# Substitutions in a nanobody directed at a bacterial thioesterase

Target, a bacterial thioesterase: MFNSKVTIKSLNKLRNNMVGHVGIEFLEVSEGFIKASMPVDERTTQPFGLLHGGASVVLAETLCSVGALLHIDQEDQVAVGQEINANHIKSVKNGLVYGEAKAIHMGKKTHVWETRIVDEENQLICISRMTVAIITKKK

Starting nanobody, numbered sequentially along the chain: QVQLQESGGGLVQAGGSLRLSCAASGSTFSIVSMGWYRQAPGKQRELVAVIVGGMIDYADSVKGRFTISRDNAKNTVYLQMDSLRPEDTAVYYCNALTSDKPPIEYWGQGTQVTVSS

This is the structural model for those sequences.
């Protein structure tokens, strides 16, 4: 049920929210896969100038939520975050980080997505897993 | 080929409401996003509201006052504009983006909205 019509250009029109505020830019979308970048700068750093671990979670949450939404019947269903966890592996001071989310499980009631976030040298900085609840809309 | 026809613009007093409509015709199956932009005299065209694959976003200046919606059966998108202010005065353009590679962007001819104080 992947919505293959959605393009990166169309996804990146959705800027006036947290995604745009932290500078997330979508780079690739396909069945079971979604990729984006996020800057490491004053929008996303903690007081000592390192990438905030919470910013990495915003990136992971965004990728998994959008990914799940693109794989459901949005006329009849909504995708709602249920749980997210993350392990922060490496600190980053500047540049960009890249998140790749892959669907591990896409069931009728739940999705499980895994996000790997890497720096510009492709070193792992965060690994995250998110459970998304798929809920039938009321009329 | 997609054609976009706007309607619903006009003159209204501050605090009033207008509802814009944009009907799409032609090859509408390929449309992945529809939305509204506006351009005031001497200003750059700016995004007002957009629907992408069921996801909706608004410019900060209109959040809580404007509502975008879509009637899939009529291939029509609407912009309900409430609590209008003089700074909302602009030409409002309907926009559609297709799933083509590269994506094709279509614009309506625009409809004038004038909010008097």
């Amino acid at each position: 049920m992947f919505n293959s019509k959605v393009t990166i250009k169309s996804l990146n029109k959705l800027r006036n929210n947290m995604v745009g505020h932290v500078g997330i830019e979508f780079l690739e979308v396909s069945e079971g896969f979604i990729k984006a970048s996020m800057p490491v700068d004053e929008r996303t750093t903690q007081p000592f100038g390192l990438l905030h671990g919470g910013a990495s979670v915003v990136l992971a949450e965004t990728l998994c939520s959008v990914g799940a939404l693109l794989h459901i019947d949005q006329e009849d269903q909504v995708a709602v975050g249920q749980e997210i966890n993350a392990n922060h592996i490496k600190s980053v001071k500047n540049g960009l980080v890249y998140g790749e989310a892959k669907a591990i499980h896409m069931g009728k009631k739940t999705h499980v997505w895994e996000t790997r976030i890497v720096d510009e040298e492709n070193q792992l900085i965060c690994i995250s897993r998110m459970t998304v609840a798929i809920i039938t809309k009321k009329k | 080929q997609v054609q976009l026809q706007e309607s619903g613009g006009g003159l209204v007093q501050a605090g009033g409401s207008l509802r814009l409509s944009c009907a799409a015709s032609g090859s509408t199956f390929s449309i992945v996003s529809m939305g509204w932009y506006r351009q005031a005299p001497g200003k750059q065209r700016e995004l007002v509201a957009v629907i992408v694959g069921g996801m909706i976003d608004y410019a900060d200046s209109v959040k809580g006052r404007f509502t975008i919606s879509r009637d899939n059966a009529k291939n029509t998108v609407y912009l309900q504009m409430d609590s209008l202010r003089p700074e909302d005065t602009a030409v409002y353009y309907c926009n559609a983006l297709t799933s083509d590679k590269p994506p094709i962007e279509y614009w309506g001819q625009g409809t004038q909205v004038t909010v008097s104080s």

All structures and effects on binding described here are computed, and none has been tested by experiment.

1. With the starting nanobody as the reference, L97F in CDR3 weakens the modelled interaction. Leu97 lies against Lys9, Ser10 and Lys13 of a target helix. The variant cannot be placed reliably, so its contacts are unknown, but a rigid aromatic ring may fit this spot poorly. Leu97 is retained.

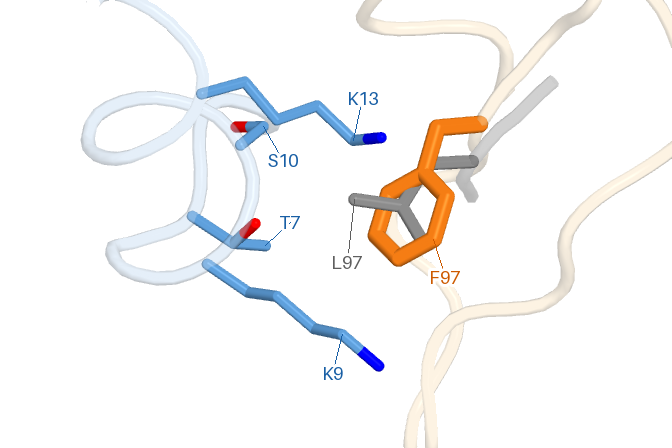
L97F beside target Thr7, Lys9, Ser10 and Lys13, with the old side chain in gray, the new one in orange and target residues in blue. Each close-up shows one of several predicted models, with close polar atoms joined by dashes; the text counts only contacts that most of the models share.

2. S99N, also in CDR3, leaves the modelled interface essentially unchanged. Asn99 rests against target Lys5 as Ser99 does, so the larger polar group appears to add nothing. The reference stays the same.

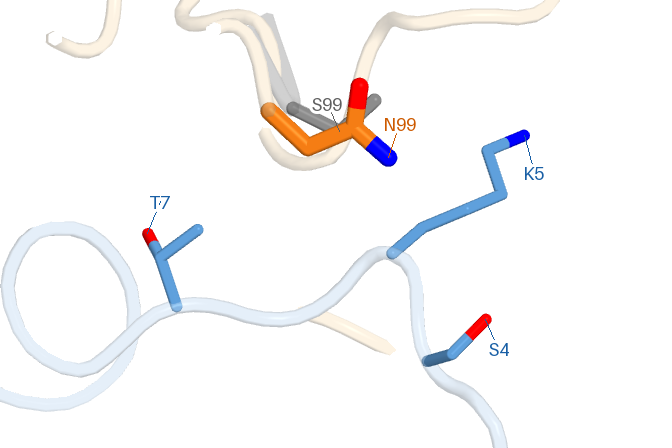
S99N near target Ser4, Lys5 and Thr7.

3. With T98S in CDR3, the modelled interaction is about as strong as before. Neither side chain makes lasting contact with the target, which probably explains why removing a methyl group matters so little. Thr98 is kept.

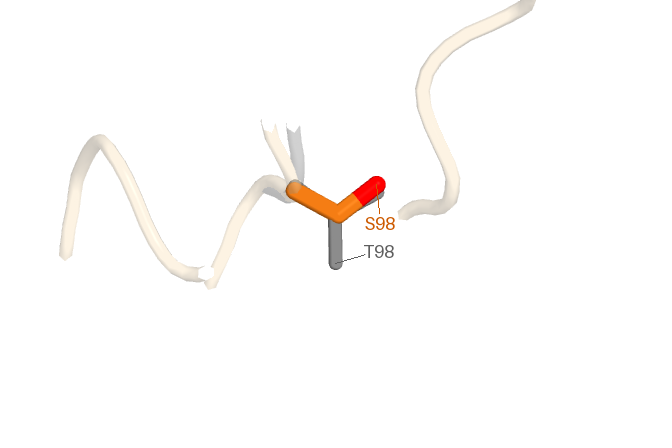
T98S, with no target residue close enough to be drawn.

4. When D57S in CDR2 is paired with E105V in CDR3, the modelled interface deteriorates. Asp57 contacts target Leu14 and Asn16, and hydrogen-bonds to target Asn17 and the backbone of Arg15 and Asn16. Glu105 forms a salt bridge with target Lys13. The variant has no dependable binding geometry. Serine may be too short to reach the loop and valine cannot form the salt bridge, but their effects are not separable. Neither is kept.

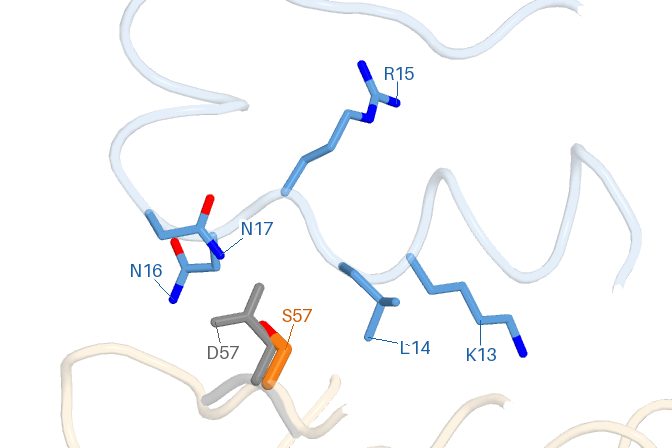
D57S beside the target segment from Lys13 to Asn17.

5. L97R makes the modelled interaction much weaker. Leucine's packing against target Lys9, Ser10 and Lys13 gives way to an uncertain placement of the nanobody. A positive charge beside two lysines is plausibly repelled, and the reference is unchanged.

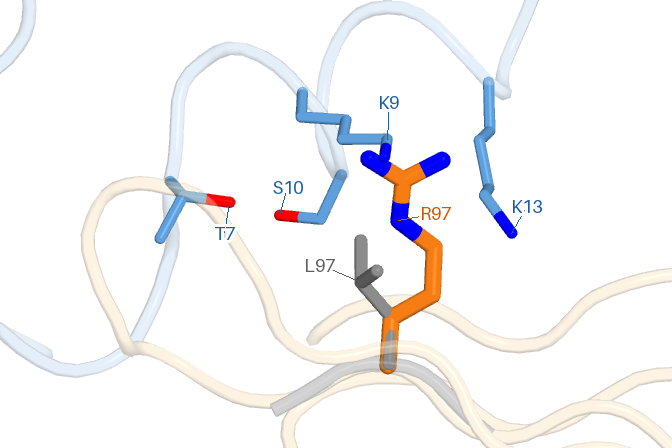
L97R superimposed on the reference pose, with target Thr7, Lys9, Ser10 and Lys13.

6. G54Y in CDR2 improves the modelled interface. Gly54 only grazes target Gln74, whereas Tyr54 lies against both Gln74 and Glu75 in that target loop. The added surface seems to outweigh the loss of a hydrogen bond between the backbone of nanobody Gly53 and target Gln74. This variant becomes the reference.

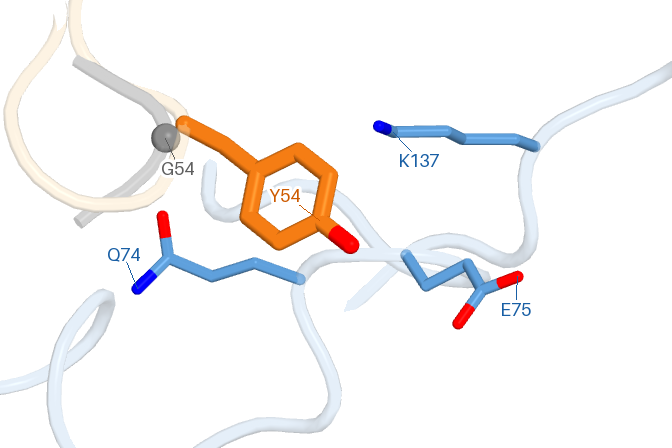
G54Y with target Gln74, Glu75 and Lys137.

7. This step combines V32I in CDR1 with L97I and E105D, and the modelled interaction gets weaker. Ile32 adds target Thr7 and Ser10 to valine's contacts with Lys5 and Val6, while Ile97 loses Ser10. The shorter Asp105 pairs with target Lys9 instead of Lys13, and nanobody Asn95 also loses its hydrogen bond to Lys13. Depriving that lysine of two polar partners may be the cost, although no single substitution can be blamed. All three are dropped.

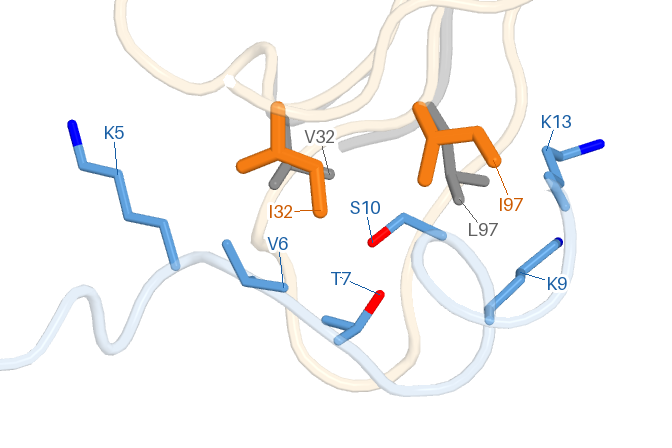
V32I and L97I with target Lys5, Val6, Thr7, Lys9, Ser10 and Lys13.

8. After V50W, Y54L and D57I, all in CDR2, the modelled interface deteriorates sharply. In the reference, Val50 touches target Lys13, Tyr54 meets target Gln74 and Glu75, and Asp57 bonds to the target loop from Arg15 to Asn17. No trustworthy arrangement emerges for the variant. Isoleucine cannot make aspartate's side-chain hydrogen bonds and tryptophan may crowd the helix, but each substitution's share is unknown. The reference stands.

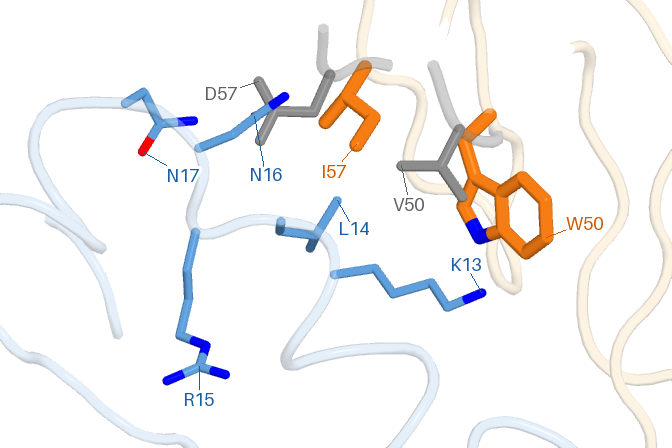
D57I and V50W alongside target Lys13 to Asn17.

9. D57F on its own greatly weakens the modelled interaction and is discarded. The variant's position on the target is uncertain, but a phenyl ring cannot replace the hydrogen bonds from Asp57 to target Arg15, Asn16 and Asn17. This loop appears to need a polar partner more than hydrophobic bulk.

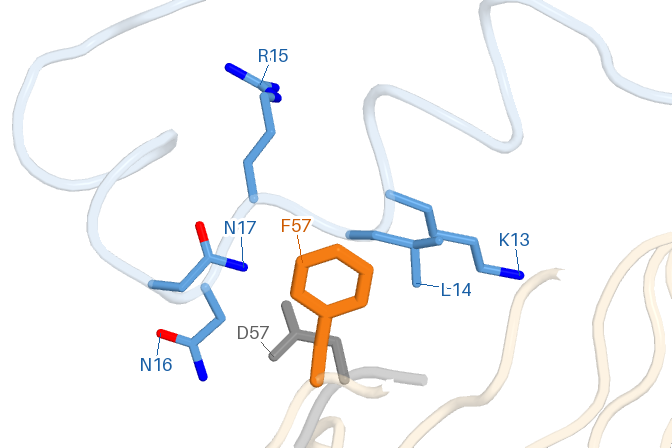
D57F with target Lys13, Leu14, Arg15, Asn16 and Asn17.

10. V32F makes no appreciable difference to the modelled interface. Phe32 keeps the contacts with target Lys5 and Val6 and extends to Asn3 and Ser10, so wider contact does not by itself bring a predicted gain. The reference keeps Val32.

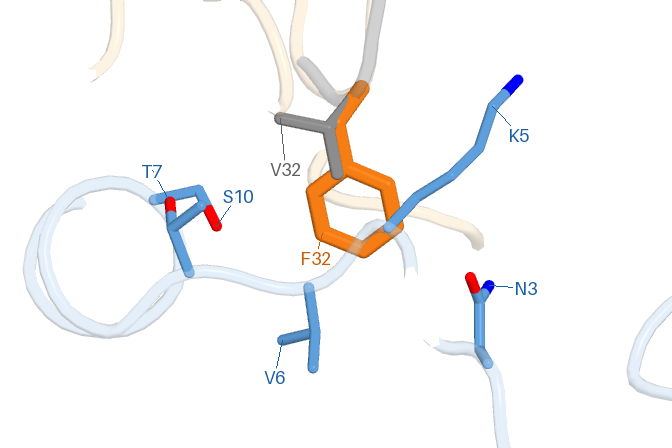
V32F among target Asn3, Lys5, Val6, Thr7 and Ser10.

11. With F29S in CDR1, V32F and L97E together, the modelled interaction gets stronger. Ser29 preserves the backbone hydrogen bond to target Lys5, and Phe32 adds contact with target Ser10. Where Leu97 only packed, Glu97 forms salt bridges with target Lys9 and Lys13 and a hydrogen bond to Ser10. Elsewhere, nanobody Ser33 bonds to target Ser10, Val52 reaches target Leu11 and Glu105 touches target Lys9, while Asp60 loses its bond to target Asn16. Charge pairing by Glu97 is a plausible explanation, consistent with steps 5 and 10, but it is not tested alone. All three substitutions enter the reference.

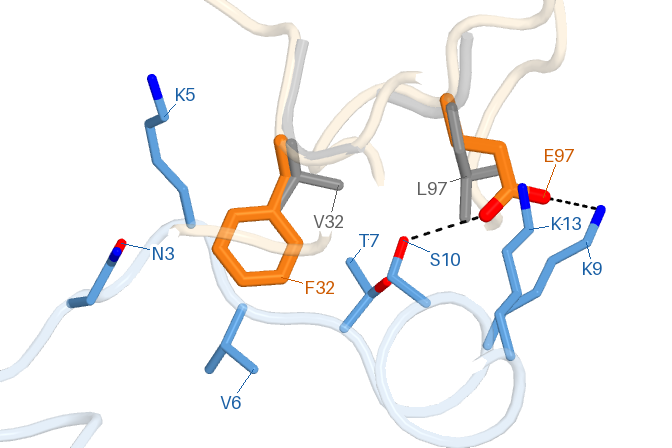
L97E and V32F with target residues including Lys5, Val6, Lys9, Ser10 and Lys13.

12. F32Y with D57F causes the modelled interface to deteriorate markedly. Tyr32 gains a hydrogen bond to target Asn3 but leaves Ser10. Phe57 still touches target Leu14 and Asn16, without any of aspartate's hydrogen bonds. Nanobody Met55 gains contact with target Leu70, but the links from Ser29, Ser33 and Val52 to target Lys5, Ser10 and Leu11, respectively, disappear. Step 9 suggests that D57F accounts for much of the loss. Neither substitution is kept.

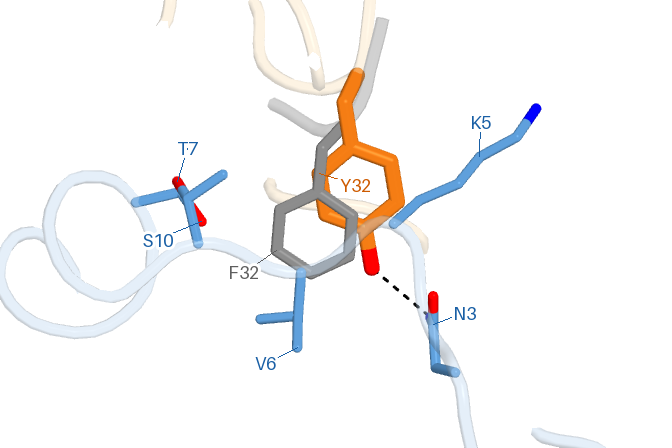
F32Y near target Asn3, Lys5, Val6, Thr7 and Ser10.

13. D57E leaves the modelled interaction far weaker. Glu57 keeps the charge, the packing and the bonds to target Asn16 and Asn17, but misses the backbone of Arg15. In the nanobody framework, Lys63 loses its bond to the target Asn16 backbone, while Asp60 regains one to that residue. One extra methylene seems enough to spoil the fit to this loop, and Asp57 stays.

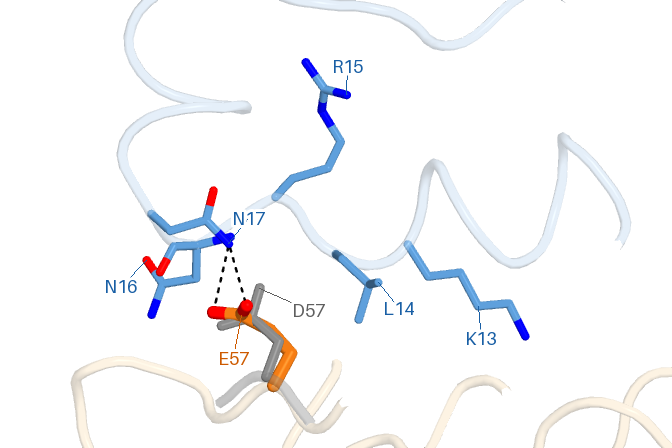
D57E next to target Lys13 through Asn17.

14. With S99G, the modelled interface improves. Ser99 rests on target Lys5, whereas Gly99 only brushes Lys5 and Thr7. Nanobody Glu105 also loses its contact with target Lys9 and its salt bridge to Lys13. The contacts do not explain the gain, though glycine may let CDR3 adopt a more comfortable backbone shape. The substitution is carried forward.

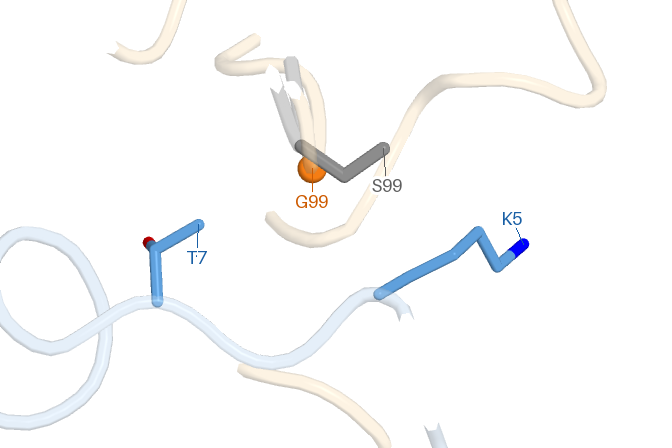
S99G with target Lys5 and Thr7.

15. S30Q in CDR1, V50W and T98Q together weaken the modelled interaction substantially. Gln30 makes fuller contact with target Lys5 than serine does, and Gln98, like threonine, scarcely reaches target Thr7. Trp50 keeps valine's contact with target Lys13, and also presses on Ser10 and bonds to its backbone. Nanobody Phe32, Glu97 and Glu105 gain interactions with target Leu70, Thr7 and Lys13, respectively, while Ile31 loses a backbone hydrogen bond to target Lys5. These mostly added contacts do not account for the result, although the large indole may strain the fit against the helix. The reference is unchanged.

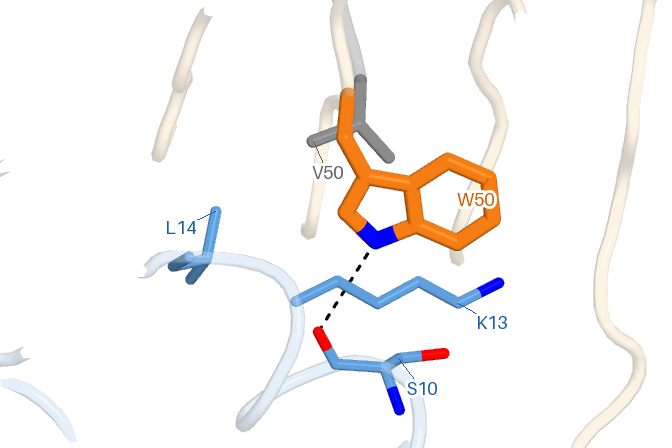
V50W beside target Ser10, Lys13 and Leu14.

16. F32D and D57N together strengthen the modelled interaction. Asp32 still lies against target Lys5 and Val6, and now hydrogen-bonds to Ser10 and to both the side chain and backbone of Thr7. Asn57, close to aspartate in size, gives up target Asn17 but keeps the packing and the bonds to the Arg15 and Asn16 backbone. Nanobody Asp60 regains its bond to target Asn16, while Ile31, Ser33 and Val52 lose their respective links to target Lys5, Ser10 and Leu11. The polar network around Asp32 may drive the gain, but neither substitution is isolated. Both are kept.

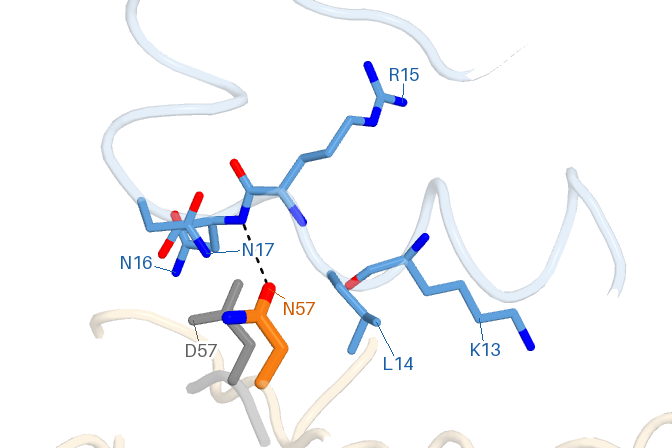
D57N with target Lys13, Leu14, Arg15, Asn16 and Asn17.

The best design is that of step 16, which differs from the start by F29S, V32D, G54Y, D57N, L97E and S99G. Its modelled interface is much improved over the starting one and is predicted with confidence.

Final sequence: QVQLQESGGGLVQAGGSLRLSCAASGSTSSIDSMGWYRQAPGKQRELVAVIVGYMINYADSVKGRFTISRDNAKNTVYLQMDSLRPEDTAVYYCNAETGDKPPIEYWGQGTQVTVSS

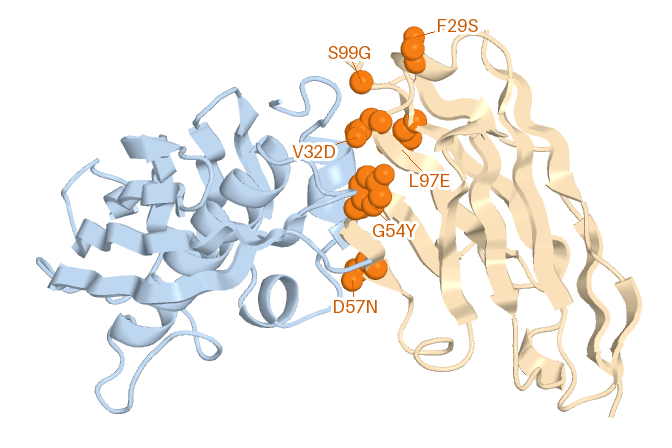
The final complex, with the target in pale blue, the nanobody in pale orange and the side chains that differ from the start as orange spheres.

For this target, the predictions favor an acidic side chain at nanobody position 97, facing target Lys9 and Lys13, and a small hydrogen-bond acceptor such as aspartate at position 32, facing target Thr7 and Ser10. Both preferences are inferred from combined substitutions. Position 57 does best with aspartate or asparagine, whose length suits the backbone of target Arg15 and Asn16, and a charge there appears dispensable. Tyrosine at 54 covers target Gln74 and Glu75, hydrogen-bonding to the latter in the final model, and glycine is favored at 99. Nanobody Val50, Val52 and Met55 supply nonpolar packing around target Lys13, Leu14 and Leu69, while Tyr58, Asp60 and Lys63 bond to target Asn16.

The predictions disfavor arginine or phenylalanine at 97, a longer or hydrophobic side chain at 57 and, less certainly, tryptophan at 50. Across the target stretch from Lys5 to Asn17, they appear to reward matched charge and well-placed hydrogen bonds more than added bulk.